Design review of a minibinder against ribonuclease P protein

The target was the ribonuclease P protein component from Candidatus Trichorickettsia mobilis.

Target sequence: MAISSLKNQAAFDKINQKGQRLHSPYCTIVILENVSASLPKYTDHISLGMKVSKKLGNAVIRNKIKRRIRHLIRIIPCYNSLNINLALIFIPKKNFDKVEFATLVNTVSHMLNTKSSLRDR

Starting binder: HEEEGLSEEEIERIKREAIRQANIIVLLYKKHGLKQAAKFLEMQIERVKKSGKKRDVYKLKLVVENLIEELREQQ

Predicted structure:
């Protein structure tokens, strides 16, 4: 599974406009499936963007939050056996850096698991 | 199979979810150690206890079965 960073504001805007929003007490995730413009067809790939507000803390705290998001996303490739390419914007909420890692994994895996059942409506 | 007349589609969805959860547990164990993996599993058990639904018990059984298979093959 490969993870790359979203490079520009246009990519962020497209995902934010067209993606599905998933909410939790600890974060919001905006996800857009089948983003394959420049990616190999049979490779699981996540294009990851982060919106870490300056209100969440100083640079040290924000960098810690970014590291936790990367580790979290590496753990949750729930589609390791699937050829799925995803674009994802991760938006952590207040106190994200203090949440126990297993709790974050549980929360985010649940969010991603239910996205395929939210297509009604 | 013993669930309240679940459709084949629902059964397949439950099986996929169980495989996914088992894989998360294995990755947590490998990357973050037994304590974090056990905490994640405990959360799944608590969810089943609170829901009381037979389909959730079925899913947890499948998670455990897949976890055993993954650990046997990996190590």
């Amino acid at each position: 599974m490969a993870i790359s960073s979203l490079k520009n504001q246009a990519a962020f805007d497209k995902i934010n406009q067209k993606g599905q929003r998933l909410h939790s007490p600890y974060c919001t995730i905006v996800i857009l499936e089948n983003v394959s413009a420049s990616l190999p067809k049979y490779t699981d790939h996540i294009s990851l963007g982060m919106k870490v507000s300056k209100k969440l803390g100083n640079a040290v705290i924000r960098n810690k939050i970014k590291r936790r998001i990367r580790h979290l996303i590496r753990i949750i490739p729930c589609y390791n056996s699937l050829n799925i390419n995803l674009a994802l914007i991760f938006i952590p909420k207040k106190n994200f850096d203090k949440v126990e890692f297993a709790t974050l994994v549980n929360t985010v895996s649940h969010m991603l698991n239910t996205k395929s059942s939210l297509r009604d409506r | 199979h013993e669930e309240e007349g679940l459709s084949e589609e629902e059964i397949e969805r439950i099986k996929r979810e169980a495989i996914r959860q088992a894989n998360i547990i294995v990755l947590l164990y490998k990357k973050h150690g037994l304590k974090q993996a056990a905490k994640f599993l405990e959360m799944q058990i608590e969810r089943v206890k609170k829901s009381g639904k037979k389909r959730d018990v079925y899913k947890l059984k499948l998670v455990v079965e897949n976890l055993i298979e993954e650990l046997r093959e990996q190590q």

Every structure and binding change described here was predicted by computation, and none was measured.

In round 1, due to H32V, Q36F and R47T, the predicted interaction was undermined. In the parent, binder H32 had rested against target I75 and F101, Q36 had hydrogen-bonded to the backbone of target A102, and R47 had grazed target H110. The variant could not be placed reliably. Phenylalanine cannot make glutamine's hydrogen bond, which offered one possible cause among the three changes.

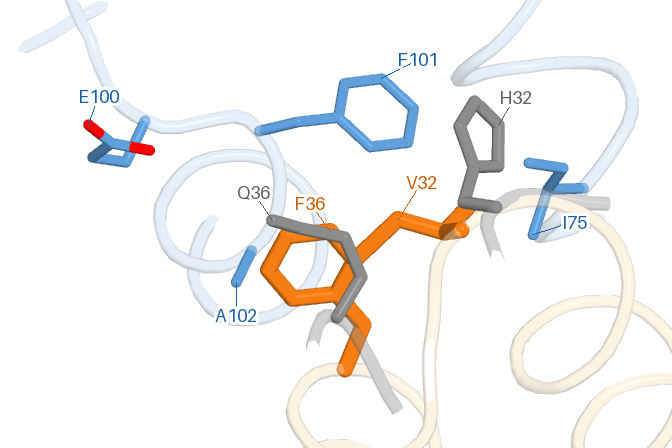
H32V and Q36F near target I75, E100, F101 and A102, with old side chains in gray, new ones in orange and target residues in blue. In every panel, a dashed line is a polar contact in that particular model; some don't hold up in repeat predictions, and the text doesn't count them.

Round 2 introduced L28I, H32N and Q36F, and the result was a decline in predicted binding. Binder L28 and H32 had together covered target I75, F101 and V105. No dependable complex emerged, but a β-branched isoleucine and a small polar asparagine plausibly fitted that hydrophobic patch less well, and the bonding amide of binder Q36 was again removed.

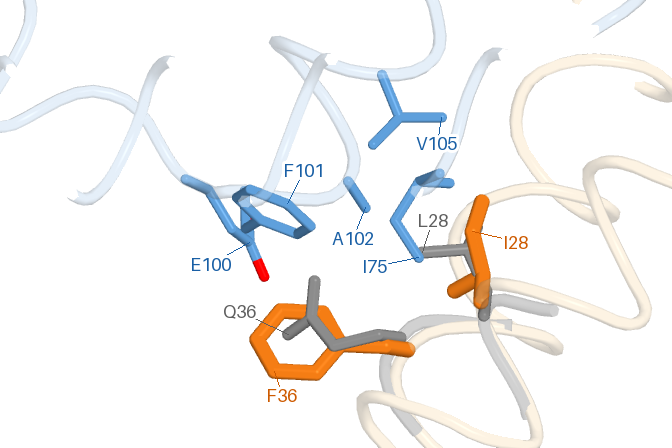
Q36F and L28I, overlaid on the parent's pose, near target I75, F101, A102 and V105.

In round 3, predicted binding to the target, given K31P and K39R, dropped. Binder K31 had leaned on target I75, and K39 had formed a salt bridge with target E100. The variant's position was uncertain. Since arginine keeps the positive charge, the likelier culprit was proline disrupting the binder's first helix.

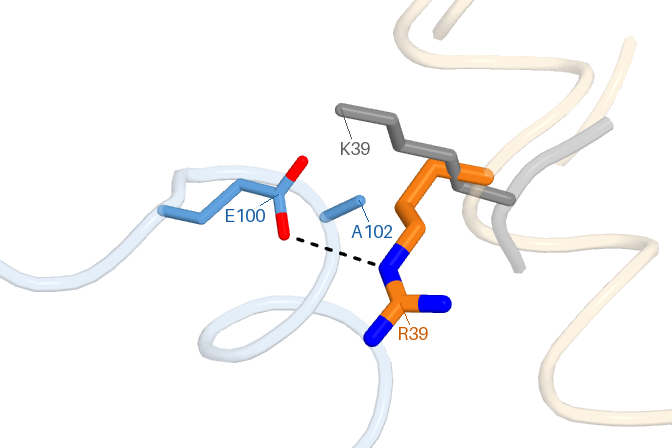
K39R beside target E100 and A102.

Round 4 tested R20M and K39I, and the computed verdict was a gain. On the first helix, binder R20 had touched target C78 and N113, whereas M20 settled against target P77, a suitable nonpolar partner. On the second helix, binder I39 kept contact with target A102 but gave up the salt bridge to E100, which was evidently dispensable. Contacts from binder L28 to target V105 and from binder M43 to target A102 also disappeared, so the contacts only partly explained the gain. Both changes were carried forward.

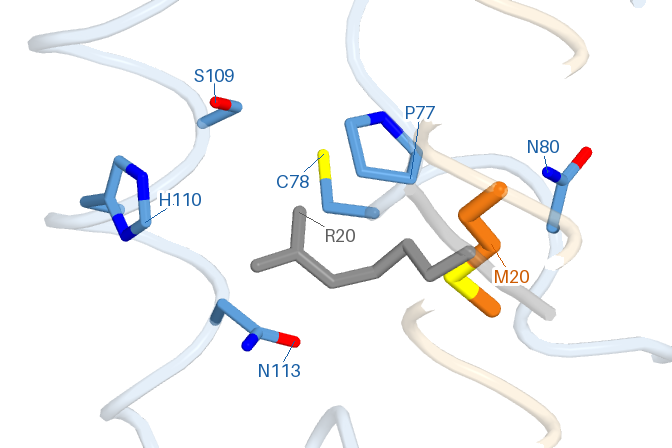
R20M near target P77, C78 and N113.

In round 5, the modelled interaction between the target and the L28Y, Q36L variant suffered badly. Binder L28 had lain against target F101, while Q36 had hydrogen-bonded to target E100 and the A102 backbone. With no trustworthy structure, the cause could only be inferred: leucine cannot supply those bonds, and tyrosine may have crowded the hydrophobic patch.

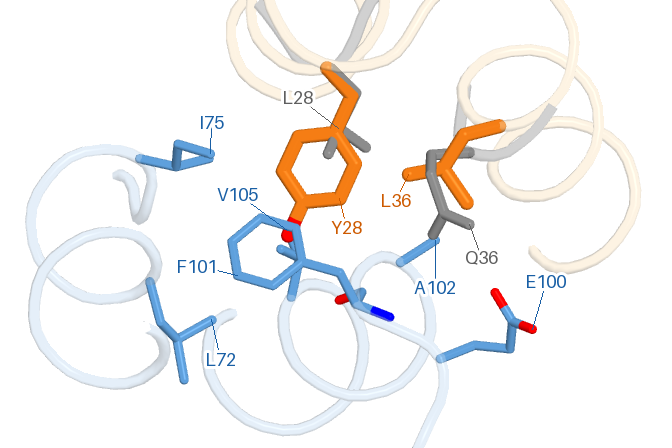
L28Y and Q36L, overlaid on the parent's pose, near target I75, E100, F101 and A102.

Adding E17L, L27R and H32Y in round 6 was predicted to make binding tighter. All three lay on the first helix. Binder L17 packed against target N113, which glutamate had only brushed. Binder L27 had lacked a lasting contact, but the long, bond-donating R27 reached the backbone of target R74 and I75 and lay along I75. Binder Y32 kept the contact with target F101, added I75 and hydrogen-bonded to H71. Elsewhere, binder I39 picked up target E100. All three changes joined the parent, with their separate contributions unknown.

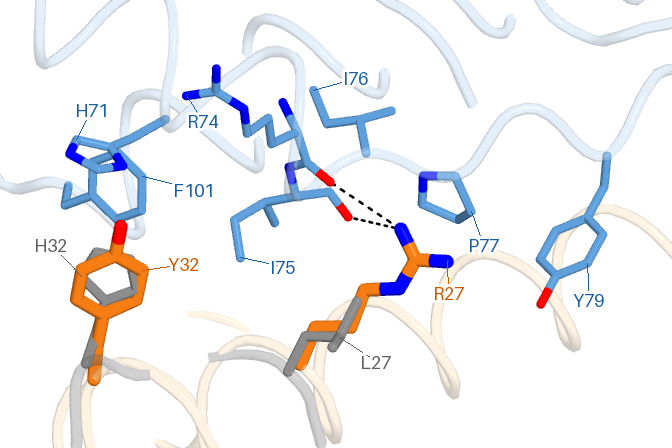
H32Y and L27R near target H71, R74, I75 and F101.

In round 7, owing to R13H, I24M and F40M, the predicted interaction was severely weakened. Binder I24 had sat against target P77 and V105, and F40 against target V105 and N106, while R13 scarcely met target S116. The variant had no well-defined placement. Exchanging two shaped hydrophobic side chains for flexible methionines may have loosened the packing around target V105.

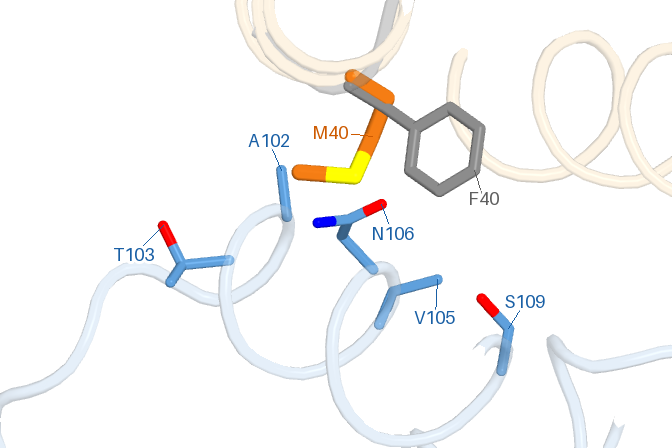
F40M, overlaid on the parent's pose, near target V105, N106 and S109.

Round 8 brought in Q36R and F40W, and what followed was a steep decline in predicted binding. The changes put at risk the hydrogen bonds from binder Q36 to target E100 and A102, and the fit of binder F40 on target V105 and N106. Both replacements were larger, so crowding was plausible, though there was no reliable pose to confirm it.

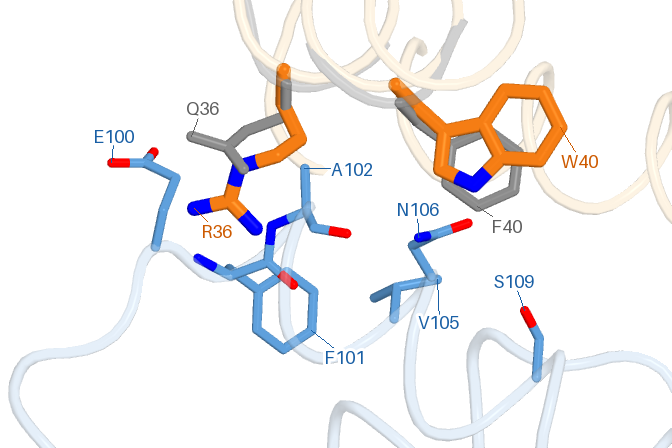
Q36R and F40W, overlaid on the parent's pose, near target E100, A102, V105 and N106.

In round 9, predicted binding, given M43G and Q44E, rose sharply. Binder M43 had lain on target T103 and N106, while glycine hardly reached N106. Binder E44 retained glutamine's hydrogen bond to target N106 and added both a bond and packing with H110, a good partner for a carboxylate. Binder K35 also gained a salt bridge to target E100, and the F40 backbone a hydrogen bond to target N106. Removing methionine's bulk may have let the second helix seat better, although neither change was tested alone. Both were kept.

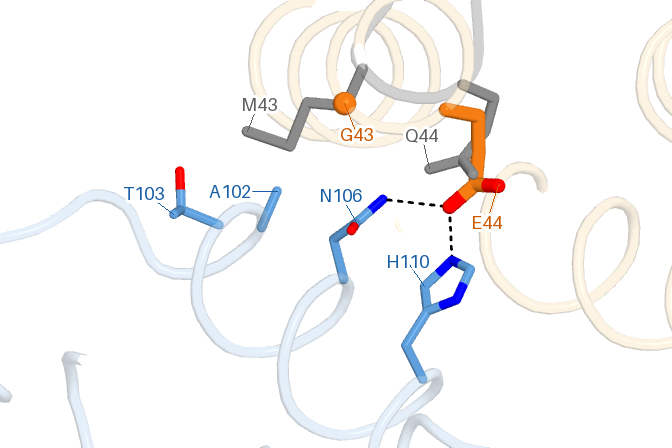
Q44E and M43G near target T103, N106 and H110.

Round 10 assessed L17A, F40M and E44L, and the predicted verdict was a heavy loss. Binder A17 kept only a faint contact with target N113. Binder M40 still covered target V105 and N106 but lost the backbone hydrogen bond, and L44 could bond to neither target N106 nor H110. Dismantling this polar network probably accounted for much of the damage.

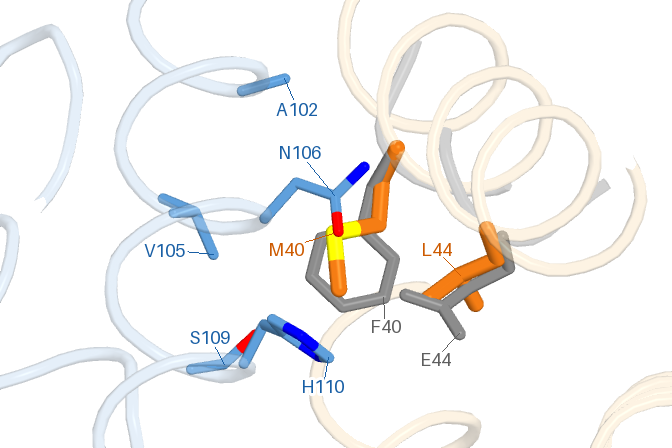
F40M and E44L near target V105, N106 and H110.

In round 11, the computed interaction between the target and the E12A, N23A, Q74M variant was essentially unaffected. These binder positions, two on the first helix and one on the third, made no persistent contact with the target before or after. The parent was retained.

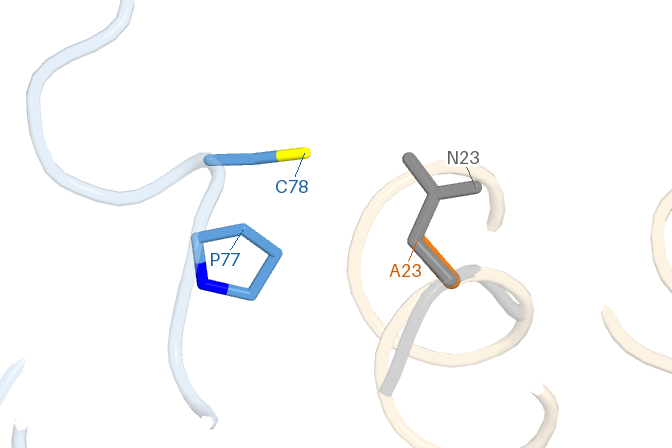
N23A with target P77 and C78.

Adding Y29L and R55E in round 12 was expected to make little difference to binding. Neither binder position, on the first and third helices respectively, engaged the target in either form, which probably explained why even a charge reversal was tolerated. Neither change was kept.

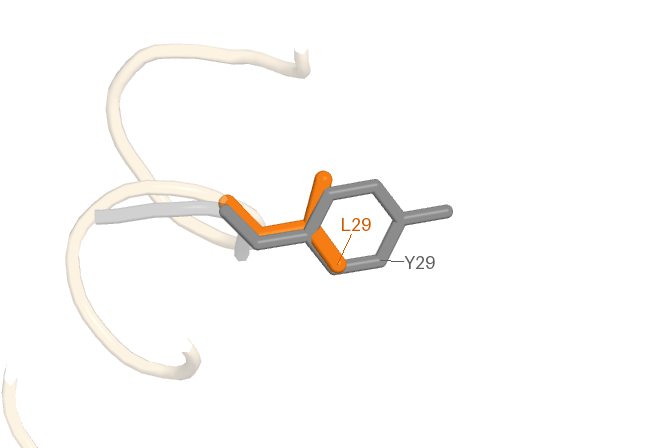
Y29L, with no target residue near enough to draw.

In round 13, under K15R, V48A and E70Q, the predicted interaction was largely undisturbed. The changes fell one on each binder helix, and neither the old nor the new side chains held on to the target. The parent stood.

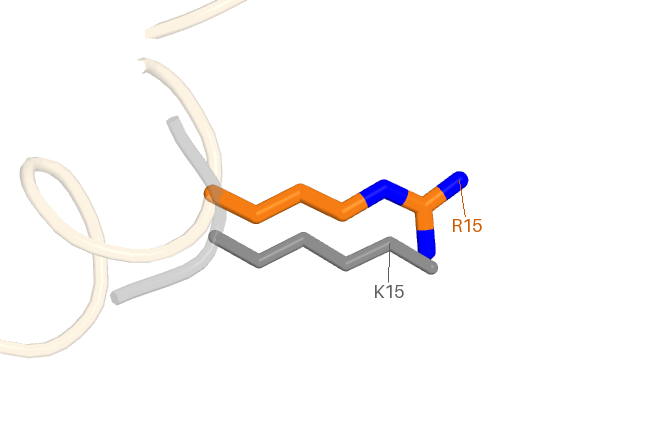
K15R, with no target residue within drawing range.

Round 14 introduced L17P, Y32F and E44S, which gave a decline in modelled binding. Binder P17 lost the contact with target N113 and may have distorted its helix. The shorter binder S44 still bonded to target N106 but no longer reached H110. Binder F32 covered target I75 and F101 just as Y32 did in this parent, where the bond to target H71 was already absent, so the other two changes seemed the likelier causes.

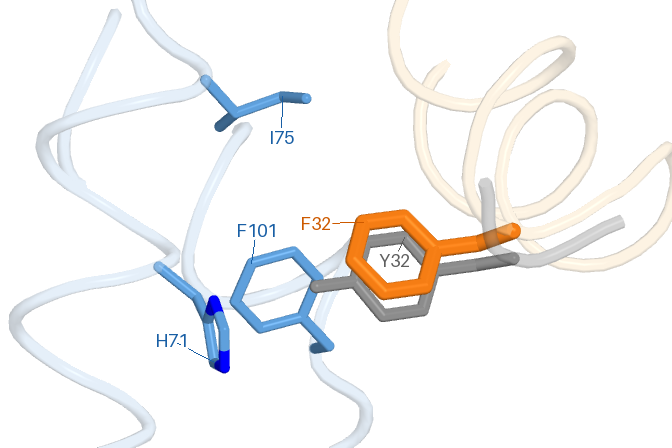
Y32F near target H71, I75 and F101.

In round 15, computed binding, given F40R and G43L, fell steeply. No convincing arrangement was found for the variant. Arginine would have put a charge where the binder's ring met target V105 and N106, and leucine restored bulk where binder G43 just skimmed target N106. Either could have unseated the second helix.

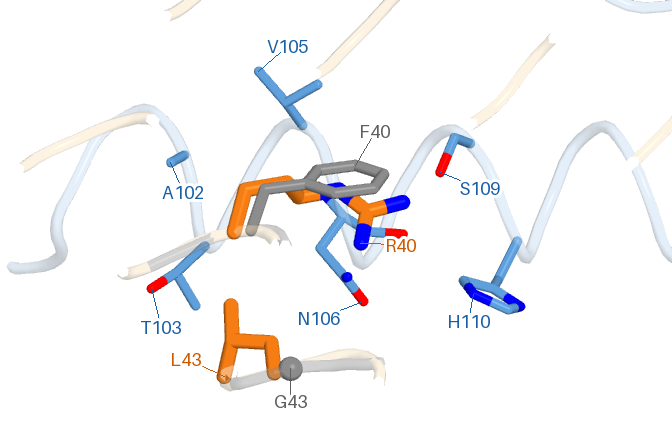
F40R and G43L, overlaid on the parent's pose, near target T103, V105 and N106.

Round 16 tried R13I and F40L, and the computed verdict was a large loss. Binder R13 had made only glancing contact with target S117 and D120, so suspicion fell mainly on binder position 40. Leucine may have been unable to replace a flat ring against target V105 and N106, although the variant's own contacts could not be established.

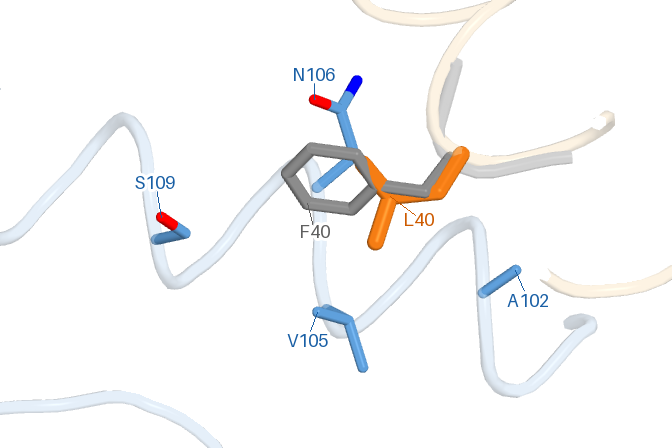
F40L near target A102, V105, N106 and S109.

In round 17, the predicted interaction between the target and the K54P, Y58L variant was about the same as the parent's. Both positions lay on the binder's third helix and stayed out of steady contact with the target, which may be why proline was tolerated here. The changes were not carried forward.

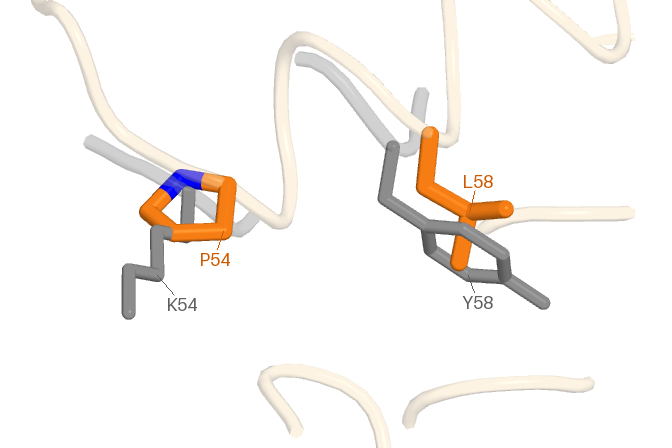
K54P and Y58L, with no target residue close enough to show.

Adding E12A and E42I in round 18 was predicted to leave binding much as it was. These glutamates on the binder's first and second helices had no regular partner on the target, and their nonpolar replacements found none. The parent was unchanged.

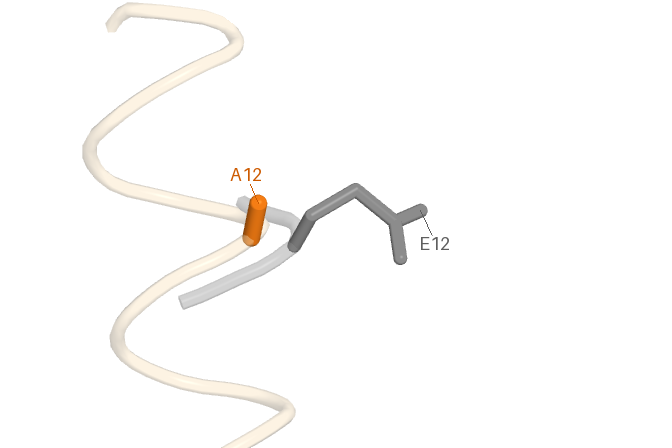
E12A, with no target residue near enough to appear.

In round 19, with Q21N and F40Y, the modelled interaction held roughly steady. Binder N21 gave up a marginal contact with target H110. Binder Y40 preserved the packing on target V105 and N106 and the backbone bond to N106, and added a hydrogen bond to target S109. Keeping the six-membered ring apparently preserved the fit, but the extra bond brought no evident net benefit, and neither change was adopted.

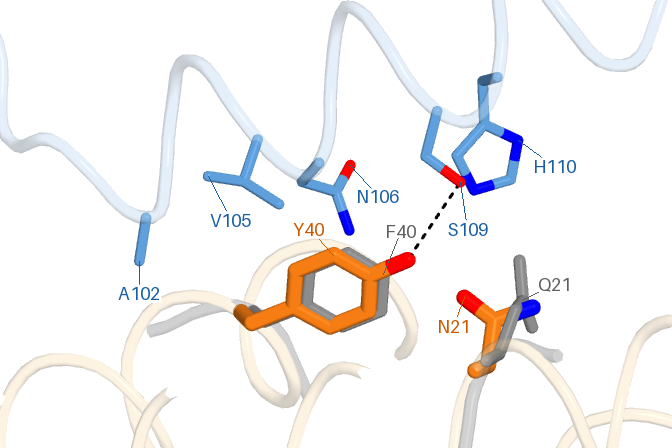
F40Y and Q21N near target V105, N106, S109 and H110.

The best design overall was the one made in round 9, carrying E17L, R20M, L27R, H32Y, K39I, M43G and Q44E. It was predicted to bind far better than the starting binder, and its interface was modelled with confidence.

Final binder: HEEEGLSEEEIERIKRLAIMQANIIVRLYKKYGLKQAAIFLEGEIERVKKSGKKRDVYKLKLVVENLIEELREQQ

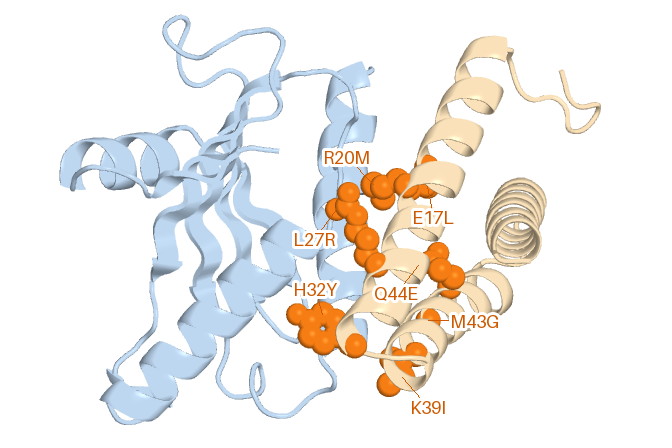
The whole final complex, with the target in pale blue, the binder in pale orange and side chains that differ from the start as orange spheres.

On the binder's first helix, the predictions favored mostly nonpolar packing. Binder L28 and an aromatic ring at 32 covered target I75 and F101, with L28 also reaching target V105. Binder M20, I24 and the long side chain of R27 gathered around target P77, and binder L17 met target N113. The hydrogen bonds first seen for binder R27 and Y32 did not persist in the final model, so their packing appeared the more dependable feature.

On the second helix, the predictions favored phenylalanine or tyrosine at binder position 40, against target V105 and N106, with polar contacts on either side. At one end, binder K35 paired with target E100, Q36 hydrogen-bonded to target E100 and the A102 backbone, and binder I39 packed alongside. At the other, binder E44 and R47 both bonded to target N106 and H110, accompanied by a minimal side chain at binder position 43.

The predictions disfavored variants that replaced binder L28 or Q36, put methionine, leucine, arginine or tryptophan at 40, gave up L17 and E44 together, or placed proline in the first helix. Every round combined changes, so these warnings described patterns and did not isolate single causes. Changes confined to positions away from the target, including those on the third helix, left predicted binding about where it was.